Biochemist: The target is a HEAT repeat domain-containing protein from Sulfolobaceae: MEMDKEKVLNILRNSSNLPLDLIRRLLSDKDKDIKHEAWNYVISNVRDKDFLLELLSFHDTGTRYRAWNSVPEFVERGILTLEEVIKRKEHFLEMLKDSNKVVRALSWYVTLKPLLEMNVVSLGEVLSYSPFLCELINSEFHEVVEGVMQEFKITCKFI

The starting nanobody, numbered sequentially, is: QVQLVESGGGLVQAGGSLRLSCAASGSISDFNSMGWYRQAPGKQRELVATILNRGGADYADSVKGRFTISRDNAKNTVYLQMNSLKPEDTAVYYCRHRDFYDGDVLDYWGQGTQVTVSS

Computed backbone of the complex, before any changes:
């Protein structure tokens, strides 16, 4: 039985000890408001290392993106170690070629630079994915591609 | 929901200038694009310019050097400064807001504002 949306949102906003199995389900909810509120709950209330590490390979692409985008904070706060993140870097590298063009663009444009600066990934590893960035040059993400190319001195071959 | 309010259209002589504004209100994400598209009678809607709240701008070739897009992120407002206007720029100009949200693009359009460039 599916819970009423307003009840779910109230529970997420007003609780601090919800079962992690419930949060896991809500992090892939089809309702974007529920999924976002579940993420807000995670940032505010969840310190369980194994759960947060699971989110780095999570099946819902949006939640996985949010998890990787939060890695700098998780490491700075001491919730995750850099070594634990590095062991899982392949899940981020896969986002650089994600079939969802928004996730791919965001991964290149927003998430990548902090992870390079932290040495989670190396520029050499990232450059092997540059064809997937270049695929976006003739899309709605044209300005994103040009910005990333300039930032990291990437050349796209257009023959 | 995002609501878009456009202003600044009108009639102008060739070589003149206009400044369009589009204010976005509602639930605005931390990563979004705003921009302008235009549609002349009998033609397809085409990109004029876009700008990300976090940087880059993109322009159609036909307006490069004449039009400048800018935004005020605190007001969620995008501006299009149109200089050296030509009769070919005559069209209805539509504001577009794209919210890049968990891999979903939430896509909003304004009602359009008429720009008419007389020769």
């Amino acid at each position: 039985m599916e819970m009423d949306k307003e009840k779910v949102l109230n529970i997420l906003r007003n609780s601090s000890n919800l079962p992690l199995d419930l949060i896991r389900r809500l992090l892939s909810d089809k309702d974007k408001d529920i999924k976002h509120e579940a993420w807000n709950y995670v940032i505010s209330n969840v310190r369980d290392k194994d759960f947060l590490l699971e989110l780095l390979s999570f099946h819902d692409t949006g939640t996985r993106y949010r998890a990787w985008n939060s890695v700098p904070e998780f490491v700075e706060r001491g919730i995750l170690t850099l070594e634990e993140v590095i062991k899982r870097k392949e899940h981020f590298l896969e986002m650089l070629k994600d079939s969802n063009k928004v996730v791919r663009a965001l991964s290149w444009y927003v998430t990548l630079k902090p992870l390079l600066e932290m040495n989670v990934v190396s520029l050499g590893e990232v450059l092997s994915y540059s064809p997937f960035l270049c695929e976006l040059i003739n899309s709605e993400f044209h300005e994103v591609v040009e910005g990333v190319m300039q930032e990291f001195k990437i050349t796209c071959k257009f023959i | 929901q995002v609501q878009l309010v456009e202003s600044g259209g009108g009639l102008v002589q060739a070589g003149g200038s206009l400044r369009l504004s589009c204010a976005a209100s509602g639930s605005i994400s931390d990563f979004n694009s705003m921009g302008w598209y235009r549609q002349a009678p009998g033609k397809q809607r085409e990109l004029v310019a876009t700008i990300l709240n976090r940087g880059g701008a993109d322009y159609a070739d036909s307006v490069k050097g004449r039009f400048t897009i800018s935004r005020d992120n605190a007001k969620n407002t995008v501006y299009l400064q149109m200089n050296s206007l030509k009769p070919e720029d005559t069209a209805v100009y539509y504001c577009r807001h794209r919210d890049f949200y968990d891999g979903d693009v939430l896509d909003y359009w304004g009602q359009g504002t008429q720009v008419t460039v007389s020769s």

Structural biologist: All structures and binding effects here are computed predictions, not experimental findings.

Biochemist: Is a candidate with p.Ala57Thr in CDR2 and p.Tyr101Ser in CDR3 worth synthesizing for tighter binding?

Structural biologist: The start has no reliable pose, so neither residue has known contacts. Probably not; predicted binding looks unchanged, and placement remains uncertain.

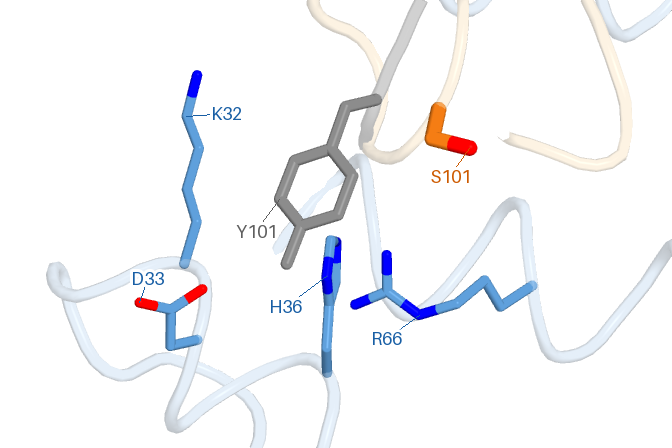
The p.Tyr101Ser site with target Lys32, His36 and Arg66; old side chains are gray, new ones orange and target residues blue. Dashes in these pictures mark polar contacts in a single prediction; the text follows the consensus of the predictions, so the two can differ.

Biochemist: Is p.Arg54Thr in CDR2 with p.Phe100His in CDR3 an improvement?

Structural biologist: Again, their original contacts are unknown. No, it's a predicted step backward, with no dependable pose to explain why.

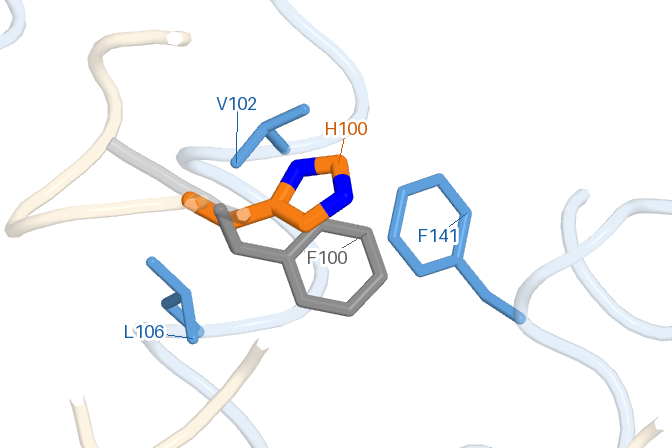
The p.Phe100His site with target Val102, Leu106 and Phe141.

Biochemist: True or false: p.Phe100Tyr alone boosts affinity.

Structural biologist: True, predicted affinity goes up, making this the incumbent. A credible pose emerges, with Tyr100 against target Val102 and Phe141 and hydrogen-bonded to target Glu140. The added hydroxyl may help orient the ring.

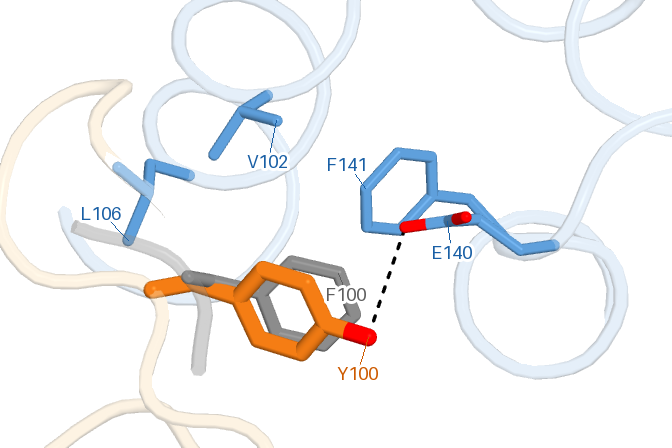
The p.Phe100Tyr site with target Val102, Glu140 and Phe141.

Biochemist: Is binding better after p.Asp58Asn and p.Leu106His, or not?

Structural biologist: Asp58 in CDR2 meets target His142 near the like-charged Glu143; Leu106 in CDR3 grazes target Lys32. Predicted binding is worse. The pose shifts, Asn58 only brushes the target, and His106 has no stable contact. Binder Arg98 loses its salt bridge to target Glu140, so relieving the repulsion apparently doesn't compensate.

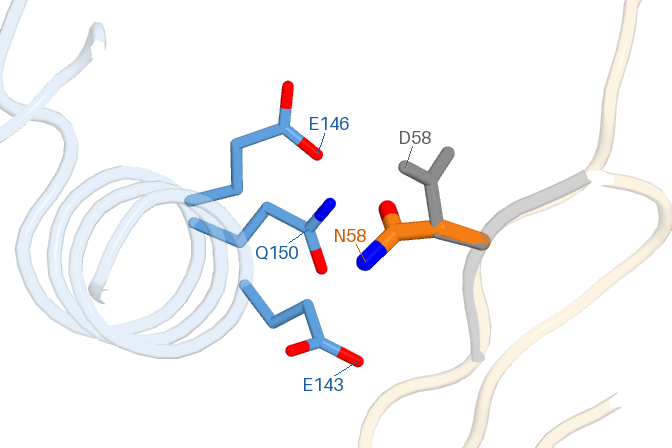
The p.Asp58Asn site with target Glu143, Glu146 and Gln150, the old binder overlaid on the new pose.

Biochemist: Would p.Ala57Phe with p.Tyr101Lys be worth making?

Structural biologist: Ala57 skims target Glu143, while Tyr101 lies against target His36 and Arg66, its backbone hydrogen-bonding to the latter. No, it's expected to bind worse. The nanobody moves, leaving both new residues only glancing contacts. Losing the aromatic packing may be responsible.

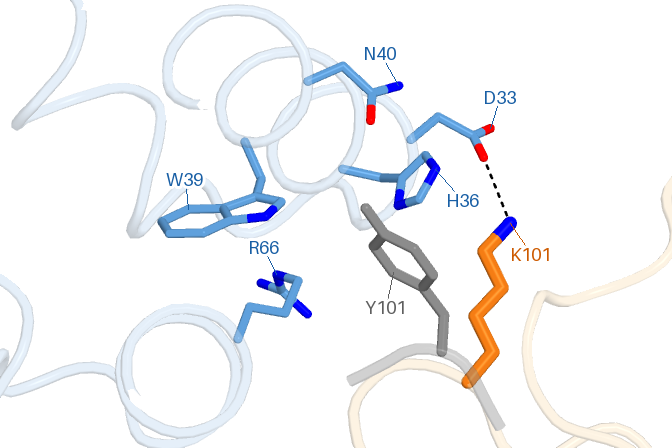
The p.Tyr101Lys site with target His36, Trp39 and Arg66.

Biochemist: Do p.Thr50Glu and p.Asn53Asp, both in CDR2, improve on the incumbent?

Structural biologist: Thr50 grazes target Glu143, and Asn53 has no lasting partner. Yes, a predicted improvement, and both are kept. The contacts don't explain it: neither new residue steadily touches the target, and binder Arg54 loses a backbone hydrogen bond to target Tyr109.

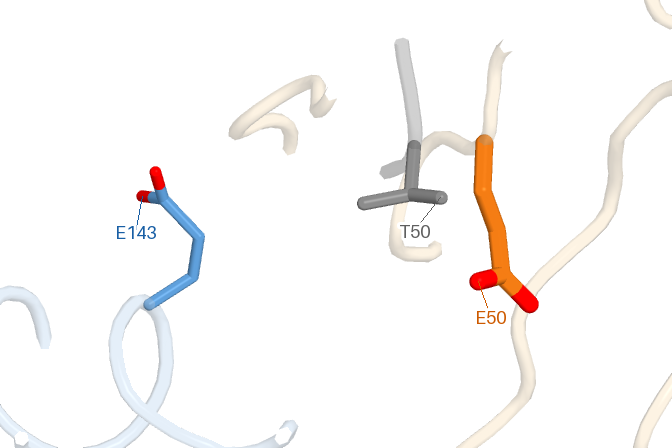
The p.Thr50Glu site with target Glu143.

Biochemist: True or false: p.Tyr101Thr with p.Asp104Gly raises affinity.

Structural biologist: Tyr101 still meets target His36 and Arg66; Asp104 in CDR3 touches target Lys32 and forms a salt bridge with Lys35. False; predicted affinity drops sharply, and no reliable pose remains. Removing both ring and charge probably unmoors CDR3 from this basic patch.

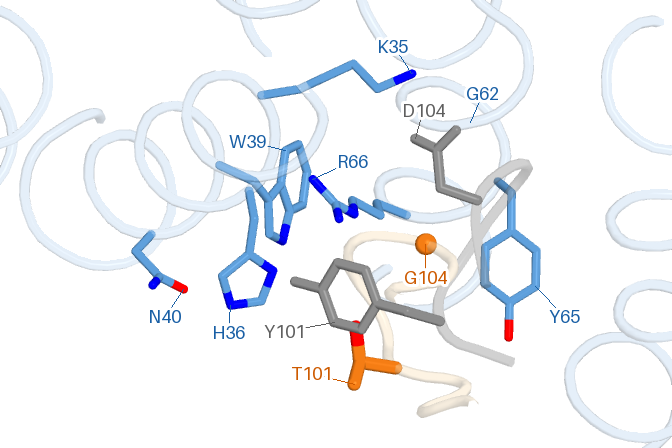
The p.Tyr101Thr and p.Asp104Gly sites with target Lys35, His36 and Arg66.

Biochemist: Is binding better with p.Ala57Thr and p.Tyr101Thr?

Structural biologist: Ala57 and Tyr101 start from those same contacts. No, it's predicted to be worse. In a shifted pose, Thr57 brushes target Gln150, Thr101 holds nothing steadily, and binder Phe31 leaves target Phe141 and Val144. Threonine may be too short to stand in for Tyr101.

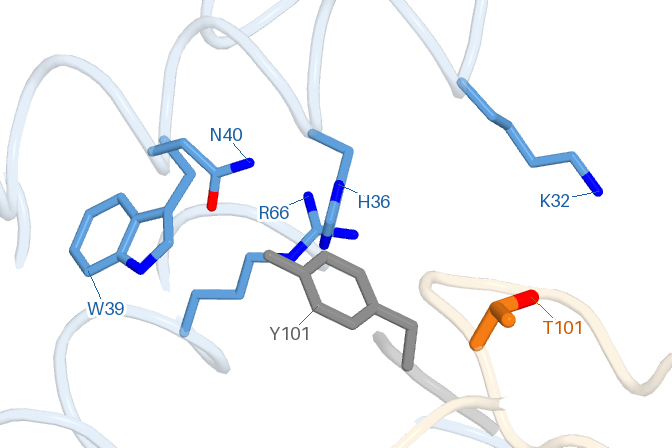
The p.Tyr101Thr site with target His36, Trp39 and Arg66.

Biochemist: Should I synthesize p.Asp53Thr with p.Tyr101Val?

Structural biologist: Asp53 has no steady partner; Tyr101 rests on target His36 and Arg66. No, predicted binding is far worse, and the pose becomes uncertain. Valine probably can't cover what the ring does, though losing Asp53 could also matter.

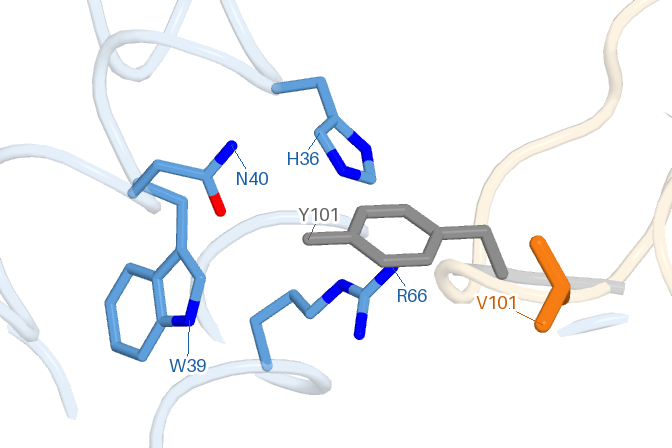
The p.Tyr101Val site with target His36, Trp39 and Arg66.

Biochemist: Is p.Phe31Ile with p.Tyr100Met an improvement?

Structural biologist: Phe31 in CDR1 nestles among target Leu106, Tyr109, Val110, Phe141 and Val144; Tyr100 meets target Val102 and Phe141. No, it's a large predicted step backward, without a trustworthy pose. Taking both rings off this hydrophobic surface may be too much.

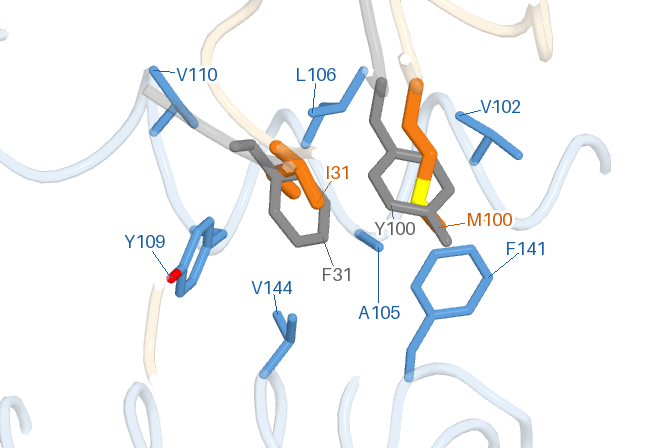
The p.Phe31Ile and p.Tyr100Met sites with target Val102, Leu106, Tyr109 and Phe141.

Biochemist: True or false: p.Phe31Leu with p.Ala57Thr boosts affinity.

Structural biologist: Phe31 occupies that hydrophobic patch, and Ala57 skims target Glu143. True, predicted affinity rises, and both carry forward. Leu31 retains target Leu106, Tyr109 and Val144, while Thr57 still only skims. Binder Asp30 and Asp53 now reach target Val110 and Tyr109, respectively, so the smaller leucine may let neighbours settle closer.

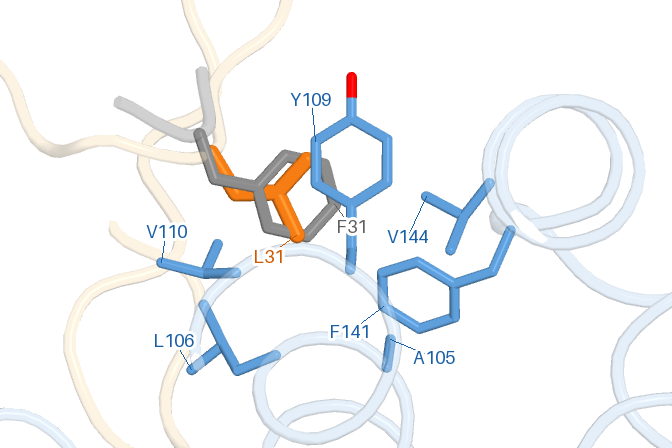
The p.Phe31Leu site with target Leu106, Tyr109 and Val144.

Biochemist: Is binding better after p.Leu31His and p.Gly103Phe, or not?

Structural biologist: Leu31 has the contacts just described; Gly103 in CDR3 hydrogen-bonds through its backbone to target Asn100. Better, the predictions say, giving a new incumbent. The pose shifts: His31 rests on target Val110, and Phe103 spans target Gly62, Tyr65, Arg66 and Val102. That broad packing plausibly helps, though neither replacement is isolated.

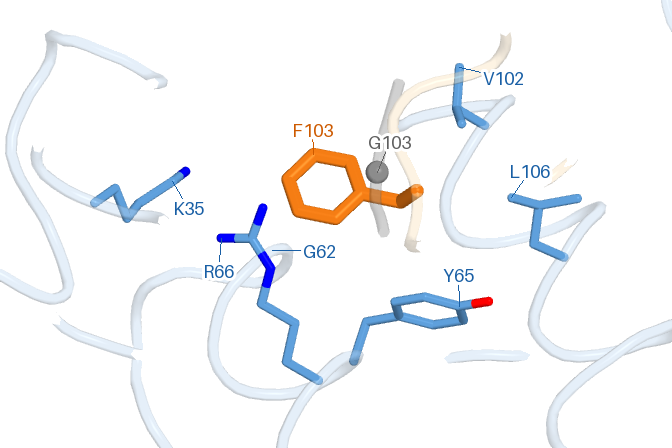
The p.Gly103Phe site with target Gly62, Tyr65, Arg66 and Val102, the old binder overlaid on the new pose.

Biochemist: Is p.Glu50Lys with p.Phe103Gln worth synthesizing?

Structural biologist: Glu50 now presses against the like-charged target Glu143, and Phe103 covers its new site. No, it's expected to bind far worse. Lys50 gains a salt bridge to Glu143, and Gln103 hydrogen-bonds to the target's Gly62 backbone but gives up Arg66 and Val102. Binder Arg54 also loses contacts. Lost packing seems to outweigh the polar gains.

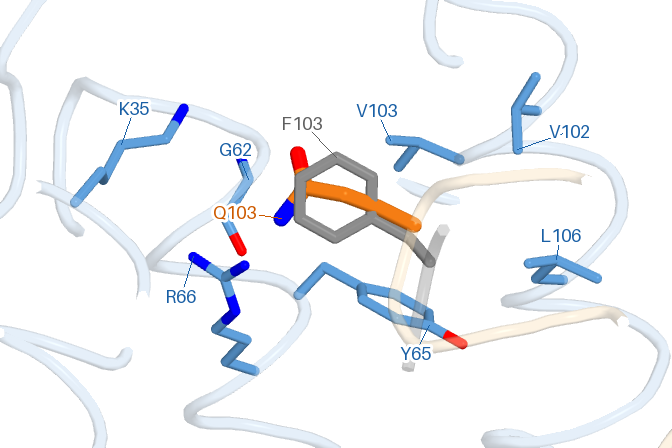
The p.Phe103Gln site with target Gly62, Tyr65, Arg66 and Val102.

Biochemist: Does p.Ser33Glu with p.Asp104His beat the incumbent?

Structural biologist: Ser33 in CDR1 grazes target Glu143; Asp104 now forms a salt bridge with target Arg66. No, it's a major predicted setback, with no reliable pose. Adding an acid beside Glu143 and removing one beside Arg66 could each hurt.

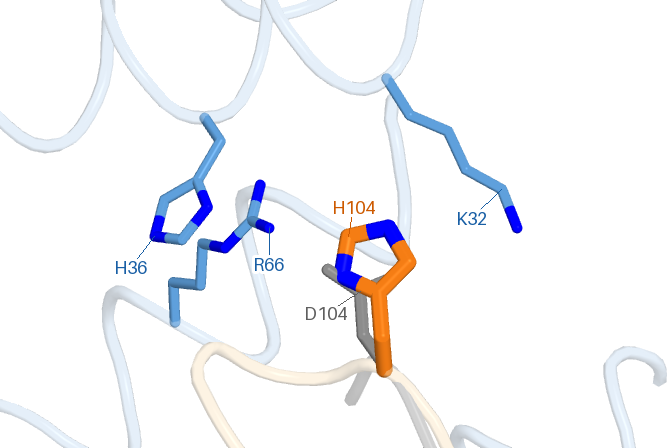
The p.Asp104His site with target Lys32, His36 and Arg66, the variant overlaid on the earlier pose.

Biochemist: True or false: p.Ser33Gly with p.Tyr100Leu increases affinity.

Structural biologist: Ser33 brushes target Glu143; Tyr100 now hydrogen-bonds to it and lies against target Leu106, Tyr109 and Val144. False; predicted affinity falls steeply. Leu100 keeps the packing but not the hydrogen bond, Gly33 has no steady contact, and binder Arg54 loses several partners. The missing hydroxyl may matter, as may glycine's flexibility.

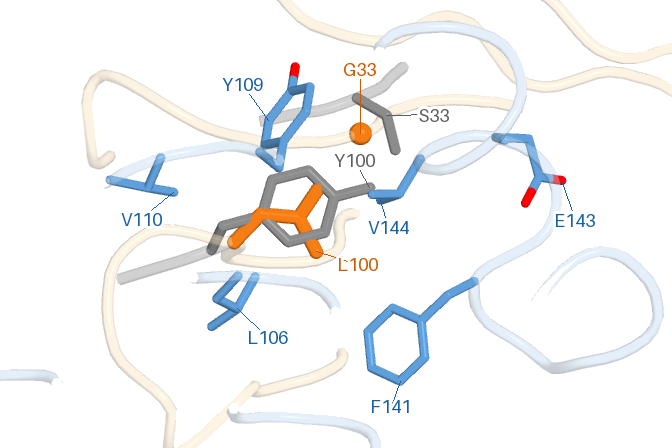
The p.Tyr100Leu and p.Ser33Gly sites with target Leu106, Tyr109, Glu143 and Val144.

Biochemist: Which design comes out best?

Structural biologist: The incumbent carrying p.Phe31His, p.Thr50Glu, p.Asn53Asp, p.Ala57Thr, p.Phe100Tyr and p.Gly103Phe. It has a confident modelled interface and far better predicted binding than the start: QVQLVESGGGLVQAGGSLRLSCAASGSISDHNSMGWYRQAPGKQRELVAEILDRGGTDYADSVKGRFTISRDNAKNTVYLQMNSLKPEDTAVYYCRHRDYYDFDVLDYWGQGTQVTVSS

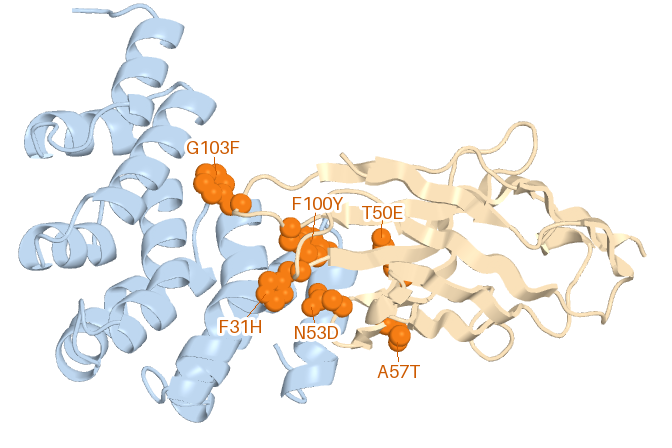
The final complex, with the target pale blue, the binder pale orange and side chains differing from the start as orange spheres.

Biochemist: What does this target want from a binder?

Structural biologist: The predictions favor an aromatic CDR3: Tyr100 on the target's hydrophobic patch with a hydrogen bond to Glu143, Tyr101 against target His36, and Phe103 across target Tyr65, Arg66 and Val102. Only tyrosine at 100 has support from a lone replacement.

Complementary charges surround those rings. Binder Asp102 and Asp104 pair with target Arg66, binder Arg98 with target Glu140 and Glu143, and binder Arg54 with target Glu151. In CDR2, Asp53 and Arg54 hydrogen-bond to target Tyr109, and Asp58 to target His142. Binder position 31 accommodates leucine or histidine.

The predictions discourage trading the CDR3 rings for nonaromatic side chains or removing the charge at binder Asp104. They also caution against designing by charge alone, since the best design tolerates its Glu50 beside target Glu143.